# A Nanobody Against an Acidic Protein Face: A Study in Substitutions

The target was glycine cleavage system H protein from *Devosia aurantiaca*, whose family carries a lipoyl-bound intermediate between the enzymes of glycine breakdown. The binder was a nanobody, a single antibody domain that reaches its target through three loops, CDR1, CDR2 and CDR3. Residues are numbered sequentially along each chain shown.

Target sequence: MTTKFTQDHEYIRIEGSTGIVGITNYAQEQLGDIVFVELPAVGTVLKKGDEAAVVESVKAASEIYAPVSGEVVEVNSLLTDAPGTLNSDAENTGWMFKIAISEASEIEKLLDADGYAELTL

Starting nanobody: QVQLQESGGGLVQAGGSLRLSCAASGRISKIRALGWFRQAPGKEREFVAAVKRLSGDTYNADSVKGRFTISRDNAKNTVSLQMNSLKPEDTAVYYCAASRDYEFIEGNIDYWGQGTQVTVSS

This is the structural model for those sequences.
């Protein structure tokens, strides 16, 4: 089980050919109280870097970009009803969407945990 | 930066149908919603229908609920308005609109199309 990161504070946890995408604890701390989430439609075909979702806090709105190319196969509807789950548990129950990865080589270009930790210093 | 081009307007008999289309081009990143407003002669421009760009969730004005259906095709960056059971009071210029805000009201619209005329005869 491998977790990779983007420079935009998204994570992707790899489970077979599926990636579970969300935001890091660092990101939710920077955003503050999250009050709204728009998730992609299941079946959406994304390319790496496409806008996939939006998170809005009392301070700001932030776009969530696809860390890899693929098709959205599941979304976490809990976040629509309870967006504060991103503040309390972003990296577990606060996952945002699952992507069926279409270009596995893109994973190798993402940050590992050490590289991401240096980004947030 | 975003260009909106409507098509599909025209003359139709009451009870008939039309399908409007709007092609969005340019920098569509950060657009939250797309949709339609209309303006009859001598009237203020009014909301008709909108769709969220990422989720595809839709909403309609009460006056067209059940008769008009908005849909989107993200691959082609197009938004369509299927208008059924048309009435003479639906006669108006229909404008495609795009907003960087989820609240789809006239004051929040960032980009407007040129408009397409729909005329419903009795």
């Amino acid at each position: 089980m491998t977790t990779k990161f983007t420079q935009d504070h998204e994570y992707i946890r790899i489970e077979g050919s599926t990636g579970i995408v969300g935001i890091t604890n660092y990101a939710q701390e920077q955003l503050g109280d999250i009050v709204f989430v728009e998730l992609p439609a299941v079946g959406t075909v994304l390319k790496k870097g496409d806008e996939a979702a939006v998170v809005e806090s009392v301070k700001a709105a932030s776009e969530i970009y696809a860390p890899v190319s693929g098709e959205v196969v599941e979304v976490n509807s809990l976040l629509t009803d309870a967006p504060g789950t991103l503040n309390s548990d972003a990296e577990n129950t606060g996952w945002m969407f699952k992507i069926a990865i279409s270009e596995a080589s893109e994973i190798e270009k993402l940050l590992d945990a050490d590289g991401y930790a240096e980004l947030t210093l | 930066q975003v260009q909106l081009q409507e098509s599909g307007g025209g003359l139709v008999q009451a009870g008939g149908s039309l399908r409007l289309s709007c092609a969005a081009s340019g920098r569509i990143s950060k657009i939250r919603a797309l949709g339609w407003f209309r303006q009859a002669p001598g009237k203020e421009r009014e909301f008709v229908a909108a769709v969220k760009r990422l989720s595809g969730d839709t909403y309609n004005a009460d006056s067209v609920k059940g008769r008009f259906t908005i849909s989107r095709d993200n691959a082609k960056n197009t938004v369509s308005l299927q208008m059924n059971s048309l009435k003479p009071e639906d006669t108006a210029v229909y404008y495609c609109a795009a907003s960087r805000d989820y609240e789809f009201i006239e004051g929040n619209i960032d980009y407007w199309g040129q408009g397409t005329q729909v005329t419903v005869s009795s």

Every structure and every statement about binding here was inferred by computation; nothing was measured.

In the starting model, the nanobody sat over target strands carrying Phe36, Glu38, Val54 and Glu63, and over loops carrying Ala41 and Glu51. The face was rich in acidic side chains, with small hydrophobic patches between them. From CDR1, the binder's Lys30 made a backbone hydrogen bond to Glu51 and packed on Glu63, while Arg32 formed a salt bridge with Glu63 and lay against Val54. From CDR2, Lys52 packed on Glu38, Arg53 paired with Glu51, Leu54 settled among Glu38, Glu51 and Ala53 with a backbone-to-backbone hydrogen bond to Ala41, and Ser55 hydrogen-bonded to Glu38 through both backbone and side chain. From CDR3, Tyr102 packed on Phe36, Glu38 and Val54 and hydrogen-bonded to Glu38. This design was the first baseline.

## 1. Lys52→Leu and Ser55→Tyr

Both substitutions fell in CDR2, opposite the target's Glu38. Lys52 packed on that residue; Ser55 packed on it and held it with two hydrogen bonds.

Against the target, the pair was predicted to make for a far worse binder, and the baseline stood. The model gave no reliable placement for the mutant, so its new contacts are unknown. Tyrosine is much larger than serine, and crowding beside Glu38 may have contributed, though this mutant could not separate the two changes.

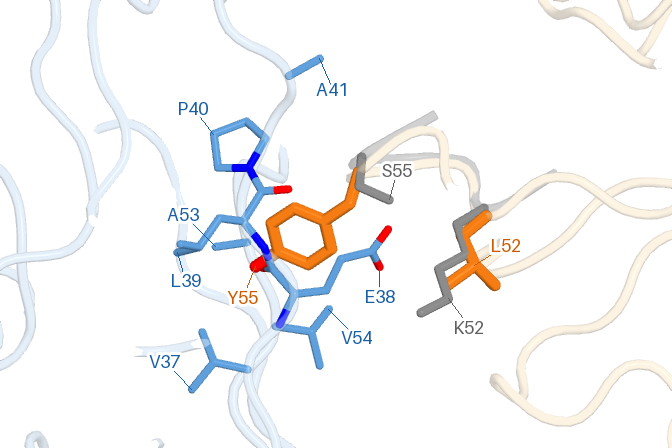
Lys52→Leu and Ser55→Tyr laid onto the earlier pose, with the old side chains gray, the new ones orange and the target's residues, including Glu38, Ala41 and Val54, blue. These views use one predicted model apiece and draw its polar contacts as dashes; a bond that most other predictions lack is treated as absent in the text.

## 2. Ser29→Arg and Lys30→Gly

These neighbors lay in CDR1. Ser29 made only marginal contact with the target's Glu51. Lys30 gave that glutamate a backbone hydrogen bond and packed on Glu63.

Arg29 and Gly30 on the binder: predicted binding up from the baseline. The mutant became the new baseline. The Arg29 side chain hydrogen-bonded to the backbone of the target's Gly49 and packed on Glu51 and Tyr65. Gly30 kept the backbone hydrogen bond to Glu51 but gave up the packing on Glu63. The new arginine contacts probably outweighed that loss, since a long, positive side chain suits an acidic surface.

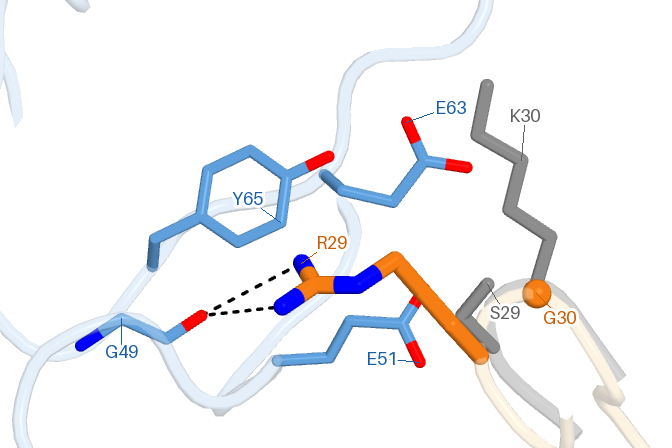
Ser29→Arg and Lys30→Gly beside the target's Gly49, Glu51, Glu63 and Tyr65.

## 3. Gly30→Tyr and Leu54→Tyr

One tyrosine replaced Gly30, whose backbone bonded to Glu51. The other replaced Leu54, which packed on the target's Glu38, Glu51 and Ala53 and shared a backbone hydrogen bond with Ala41.

With both tyrosines, this binder was predicted to grip the target far worse, so the baseline was kept. No dependable pose emerged to show what either tyrosine touched. Both are bulkier than the residues they replaced, so a poor fit is plausible, but the fault could lie with either or both.

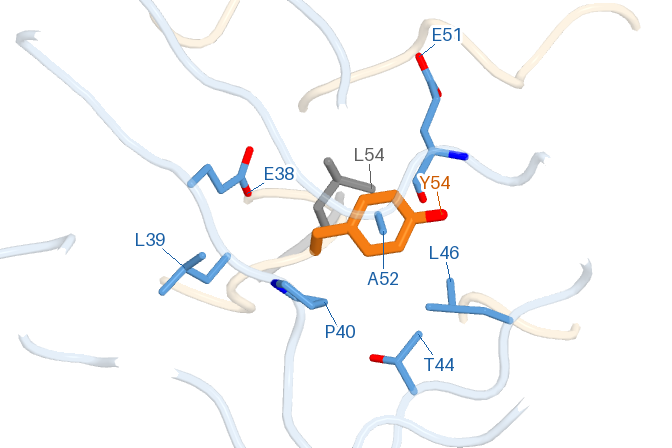
Leu54→Tyr laid onto the earlier pose, near the target's Glu38, Pro40, Thr44 and Glu51.

## 4. Ile28→Gln and Tyr102→Arg

Ile28, at the edge of CDR1, only grazed the target's Glu51. Tyr102, in CDR3, packed on Phe36 and Glu38 and hydrogen-bonded to Glu38.

With Gln28 and Arg102, the binder appeared in the model to bind the target about as tightly as before; the baseline was not replaced. Gln28 made no steady contact. Arg102 still packed on Phe36 but exchanged the Glu38 contacts for a salt bridge with Glu56, while the binder's Arg32 lost its salt bridge with Glu63. The new charge pairing may have roughly offset the losses.

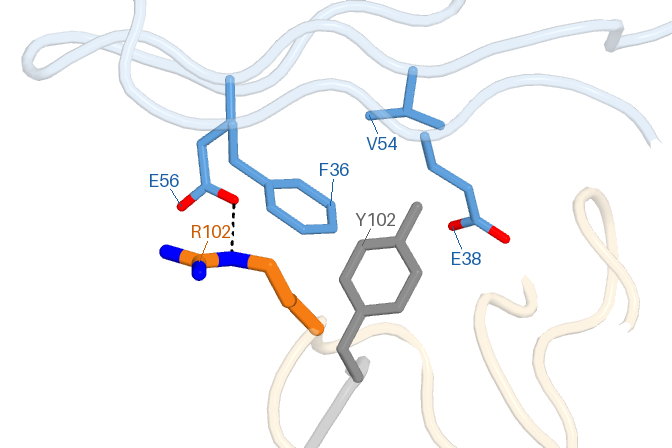
Tyr102→Arg near the target's Phe36, Glu38, Val54 and Glu56.

## 5. Ser55→Leu and Tyr102→Met

Each of these positions placed a hydroxyl group against the target's Glu38. Ser55 also bonded to it through its backbone, and Tyr102 also packed on Phe36.

Against the target, Leu55 with Met102 was predicted to make for a far worse binder, leaving the baseline in place. The mutant's contacts could not be read with confidence. Neither new side chain can form the hydrogen bonds its predecessor made, a likely handicap beside a charged glutamate, though the pair does not show which loss mattered more.

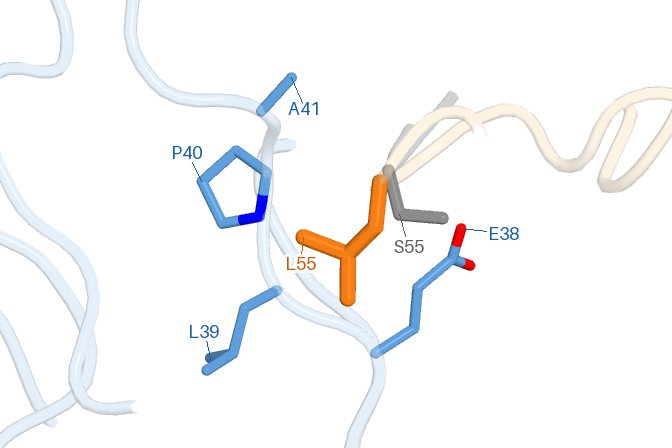
Ser55→Leu laid onto the earlier pose, beside the target's Glu38, Leu39, Pro40 and Ala41.

## 6. Gly30→Arg and Leu54→Met

Gly30 offered its backbone to the target's Glu51. Leu54 occupied the patch formed by Glu38, Glu51 and Ala53, with its backbone bonded to Ala41.

Arg30 and Met54 on the binder: predicted binding far down from the baseline, which was retained. The complex was not modelled reliably. Arginine's charge should have suited this acidic region, so charge alone evidently did not secure a good fit; the contacts do not reveal which substitution was responsible.

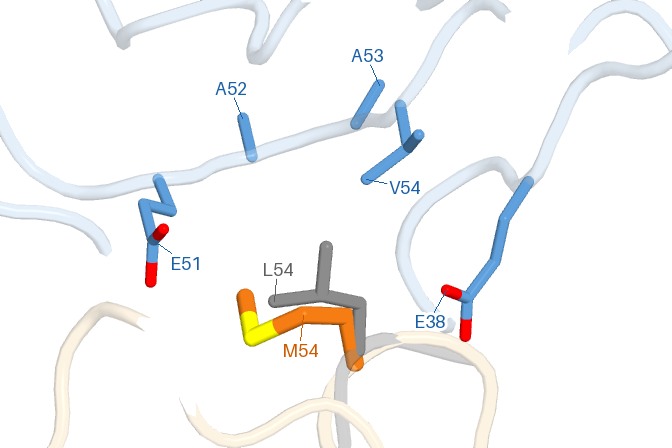
Leu54→Met laid onto the earlier pose, with the target's Glu38, Glu51, Ala53 and Val54.

## 7. Leu54→Phe and Ser55→Lys

These adjacent CDR2 residues both touched the target's Glu38. Leu54 also packed on Glu51 and Ala53, while Ser55 supplied the paired hydrogen bonds.

With Phe54 and Lys55, this binder was predicted to grip the target much worse, and the baseline carried on. Where the new side chains would settle remained unclear. Both are larger than the originals, and limited room is a reasonable inference, even with a positive lysine facing a negative glutamate.

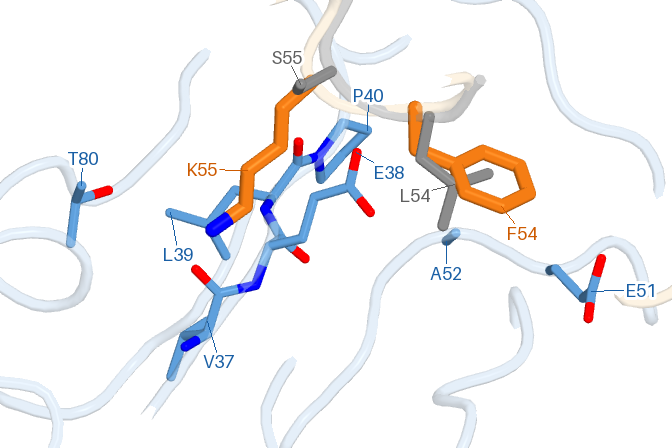
Leu54→Phe and Ser55→Lys laid onto the earlier pose, near the target's Glu38, Pro40, Glu51 and Thr80.

## 8. Arg29→Leu

This single substitution tested Arg29, whose side chain hydrogen-bonded to the backbone of the target's Gly49 and packed on Glu51 and Tyr65.

With Leu29, the binder appeared in the model to bind the target far less tightly. The baseline therefore kept Arg29. No trustworthy set of leucine contacts was available, but leucine has neither the charge nor the hydrogen-bonding groups of arginine, which probably explains much of the drop.

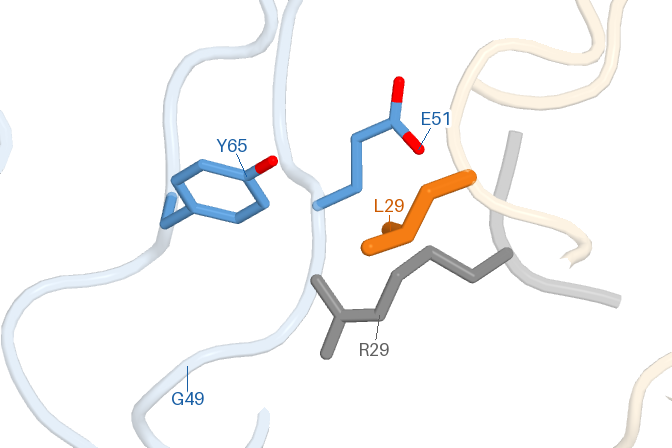
Arg29→Leu beside the target's Gly49, Glu51 and Tyr65.

## 9. Ser55→Thr

Ser55 was changed alone. It packed on the target's Glu38 and bonded to it through both backbone and side chain.

Against the target, Thr55 was predicted to make for a far worse binder, so serine remained in the baseline. The model did not settle on a clear arrangement. Threonine keeps the hydroxyl but adds a methyl group, so the result suggests that space at this position was tight.

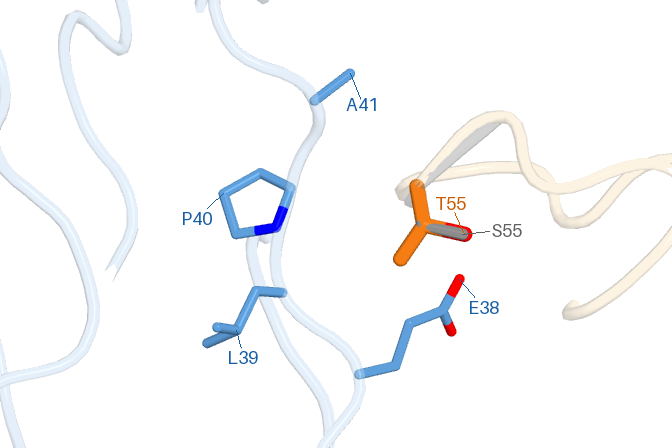
Ser55→Thr laid onto the earlier pose, with the target's Glu38, Leu39, Pro40 and Ala41.

## 10. Arg29→Asn and Ser55→Asn

Asparagine was placed at two separate contact points: Arg29, which reached the target's Gly49, Glu51 and Tyr65, and Ser55, which held Glu38.

The two asparagines on the binder: predicted binding far down from the baseline, which stayed unchanged. Their contacts could not be assigned confidently. Asparagine is polar but uncharged, shorter than arginine and larger than serine, so it may have suited neither site; the separate effects are unknown.

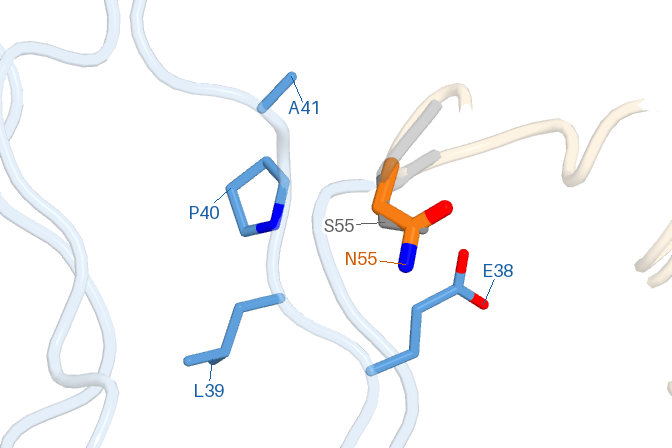
Ser55→Asn near the target's Glu38, Leu39, Pro40 and Ala41.

## 11. Lys52→Leu

Here the Lys52 substitution was made without a change at Ser55. Lys52 packed on the target's Glu38, with no salt bridge in the model.

With Leu52, this binder was predicted to grip the target better, and it became the new baseline. Leu52 packed on Glu38 just as lysine had, so the contacts alone do not explain the gain. One possibility is that leucine, being uncharged, was less costly to bury.

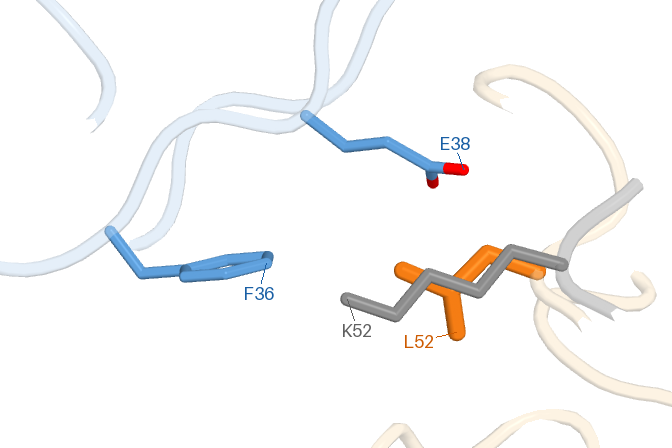
Lys52→Leu near the target's Phe36 and Glu38.

## 12. Arg29→Asn and Tyr102→Leu

Arg29 bonded to the backbone of the target's Gly49 and packed on Glu51 and Tyr65. Tyr102 packed on Phe36, Glu38 and Val54 and hydrogen-bonded to Glu38.

With Asn29 and Leu102, the binder appeared in the model to bind the target far less tightly; the baseline was not displaced. No firm picture of the altered interface resulted. The pair removed a positive charge and an aromatic hydroxyl, both plausible losses on this surface, but their shares could not be divided.

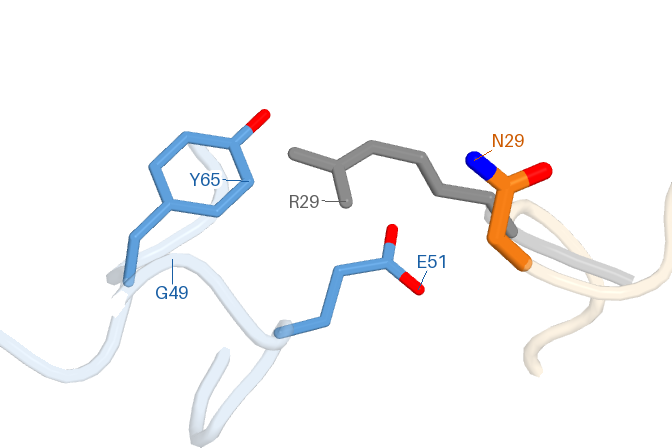
Arg29→Asn laid onto the earlier pose, beside the target's Gly49, Glu51 and Tyr65.

## 13. Arg29→Ser and Leu52→Thr

Two small polar residues replaced Arg29, with its contacts to the target's Gly49, Glu51 and Tyr65, and Leu52, which packed on Glu38.

Against the target, Ser29 with Thr52 was predicted to make for a worse binder, and the baseline held. Ser29 hydrogen-bonded to Glu51 and Thr52 to Glu38, while the binder's Tyr102 lost its packing on Val54. The new hydrogen bonds apparently did not repay the loss of arginine's longer reach and leucine's hydrophobic packing.

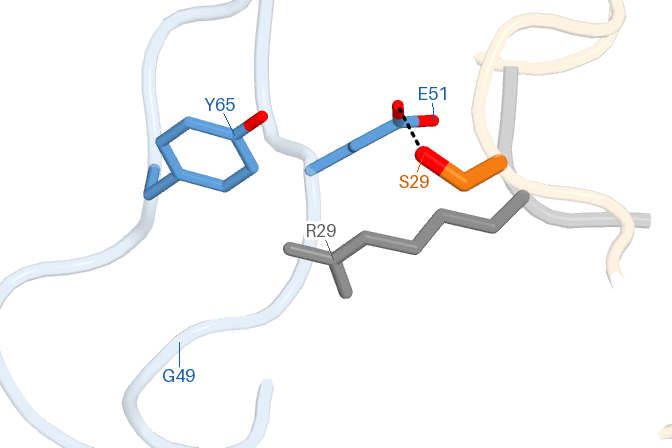
Arg29→Ser beside the target's Gly49, Glu51 and Tyr65.

## 14. Ala33→Val and Arg53→Lys

Ala33, in CDR1, had no steady contact with the target. Arg53, in CDR2, formed a salt bridge with the target's Glu51.

Val33 and Lys53 on the binder: predicted binding up from the baseline. This mutant became the new baseline. Val33 still made no steady contact, and Lys53 preserved the salt bridge with Glu51. The contacts do not explain the improvement, nor can it be assigned to either substitution.

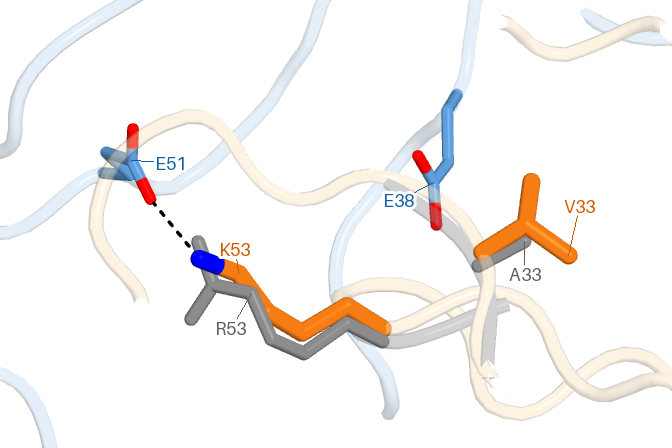
Ala33→Val and Arg53→Lys near the target's Glu38 and Glu51.

## 15. Arg32→Tyr and Leu54→Met

Arg32 formed a salt bridge with the target's Glu63. Leu54 packed on Glu38, Glu51 and Ala53, with backbone hydrogen bonds to Glu38 and Ala41.

With Tyr32 and Met54, this binder was predicted to grip the target far worse, so the baseline was retained. Yet Tyr32 packed on Val54, Ala61 and Glu63 and hydrogen-bonded to Glu63. Met54 kept leucine's contacts and added Ala52, and the binder's Arg29 gained a salt bridge with Glu51. Ser55 lost its packing on Glu38. Loss of the Arg32 charge pairing may have hurt, but the contacts do not account for so large a drop.

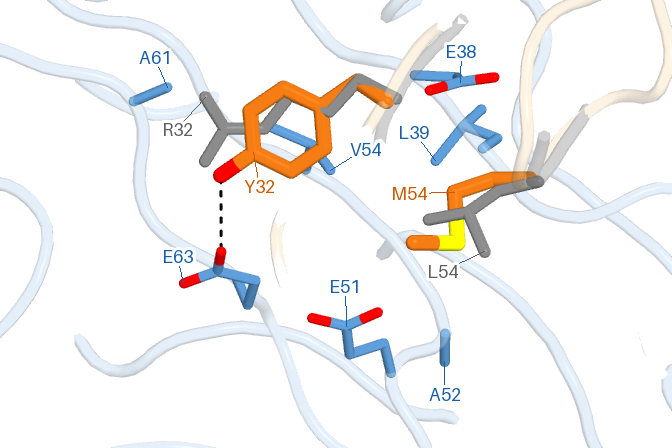
Arg32→Tyr and Leu54→Met near the target's Glu38, Glu51, Val54, Ala61 and Glu63.

## 16. Arg29→His and Gly30→Ala

Arg29 bonded to the backbone of the target's Gly49 and packed on Glu51 and Tyr65. Its neighbor Gly30 held Glu51 through a backbone hydrogen bond.

With His29 and Ala30, the binder appeared in the model to bind the target far less tightly, and the baseline remained. His29 only brushed Glu51, and Ala30 had no steady contact. The lost hydrogen bonds and packing probably explain much of the decline, although the two effects remain joined.

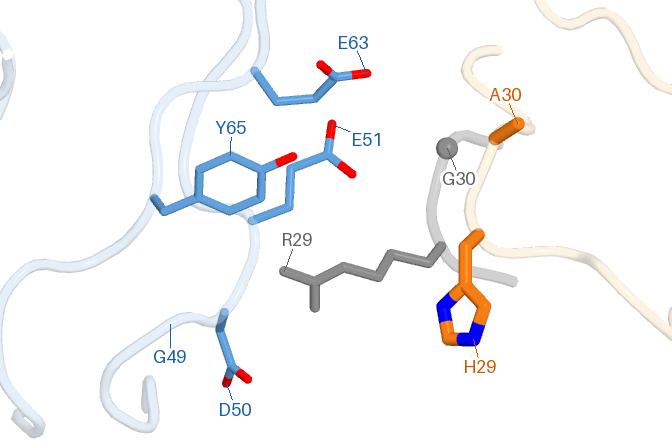
Arg29→His and Gly30→Ala near the target's Gly49, Asp50, Glu51, Glu63 and Tyr65.

## The final design

The best design was the mutant from section 14, carrying Arg29, Gly30, Val33, Leu52 and Lys53. It was predicted to bind far better than the starting nanobody.

Final nanobody: QVQLQESGGGLVQAGGSLRLSCAASGRIRGIRVLGWFRQAPGKEREFVAAVLKLSGDTYNADSVKGRFTISRDNAKNTVSLQMNSLKPEDTAVYYCAASRDYEFIEGNIDYWGQGTQVTVSS

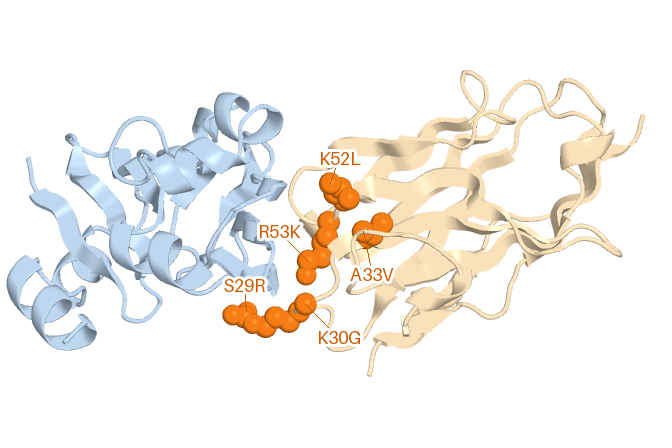
The whole final complex, with the target pale blue, the binder pale orange and the side chains that differ from the start shown as orange spheres.

## What this target wants from a binder

The predictions favored a binder that answered the target's acidic face with well-placed positive charge, hydrogen bonds and compact packing. At position 29, they favored arginine: leucine alone was far worse, and asparagine, serine and histidine all appeared in weaker pairs. Position 30 favored glycine, with its backbone bonded to the target's Glu51; tyrosine, arginine and alanine fared poorly there, but always alongside another change.

At position 55, serine was the clearest preference. Even threonine was predicted to be far worse, and every larger replacement tried appeared in a losing pair. Leucine was favored at position 52, where it packed on Glu38. Leucine also looked best at 54, although its tyrosine, phenylalanine and methionine replacements were never tested alone.

A positive residue at 53 kept the salt bridge with Glu51; whether lysine itself improved on arginine is unresolved, as is the value of valine at 33. Arginine at 32 paired with Glu63, and its one replacement, tyrosine, came in a much weaker pair. Tyrosine at 102 joined aromatic packing to a hydrogen bond with Glu38. Arginine there was roughly neutral in combination, while methionine and leucine appeared in far weaker pairs.

The predictions therefore advise against enlarging Ser55 or replacing Arg29 with a residue lacking its reach and charge. They also caution against judging a substitution by its contacts alone: some gains left the contacts nearly unchanged, and one large loss came with several new ones.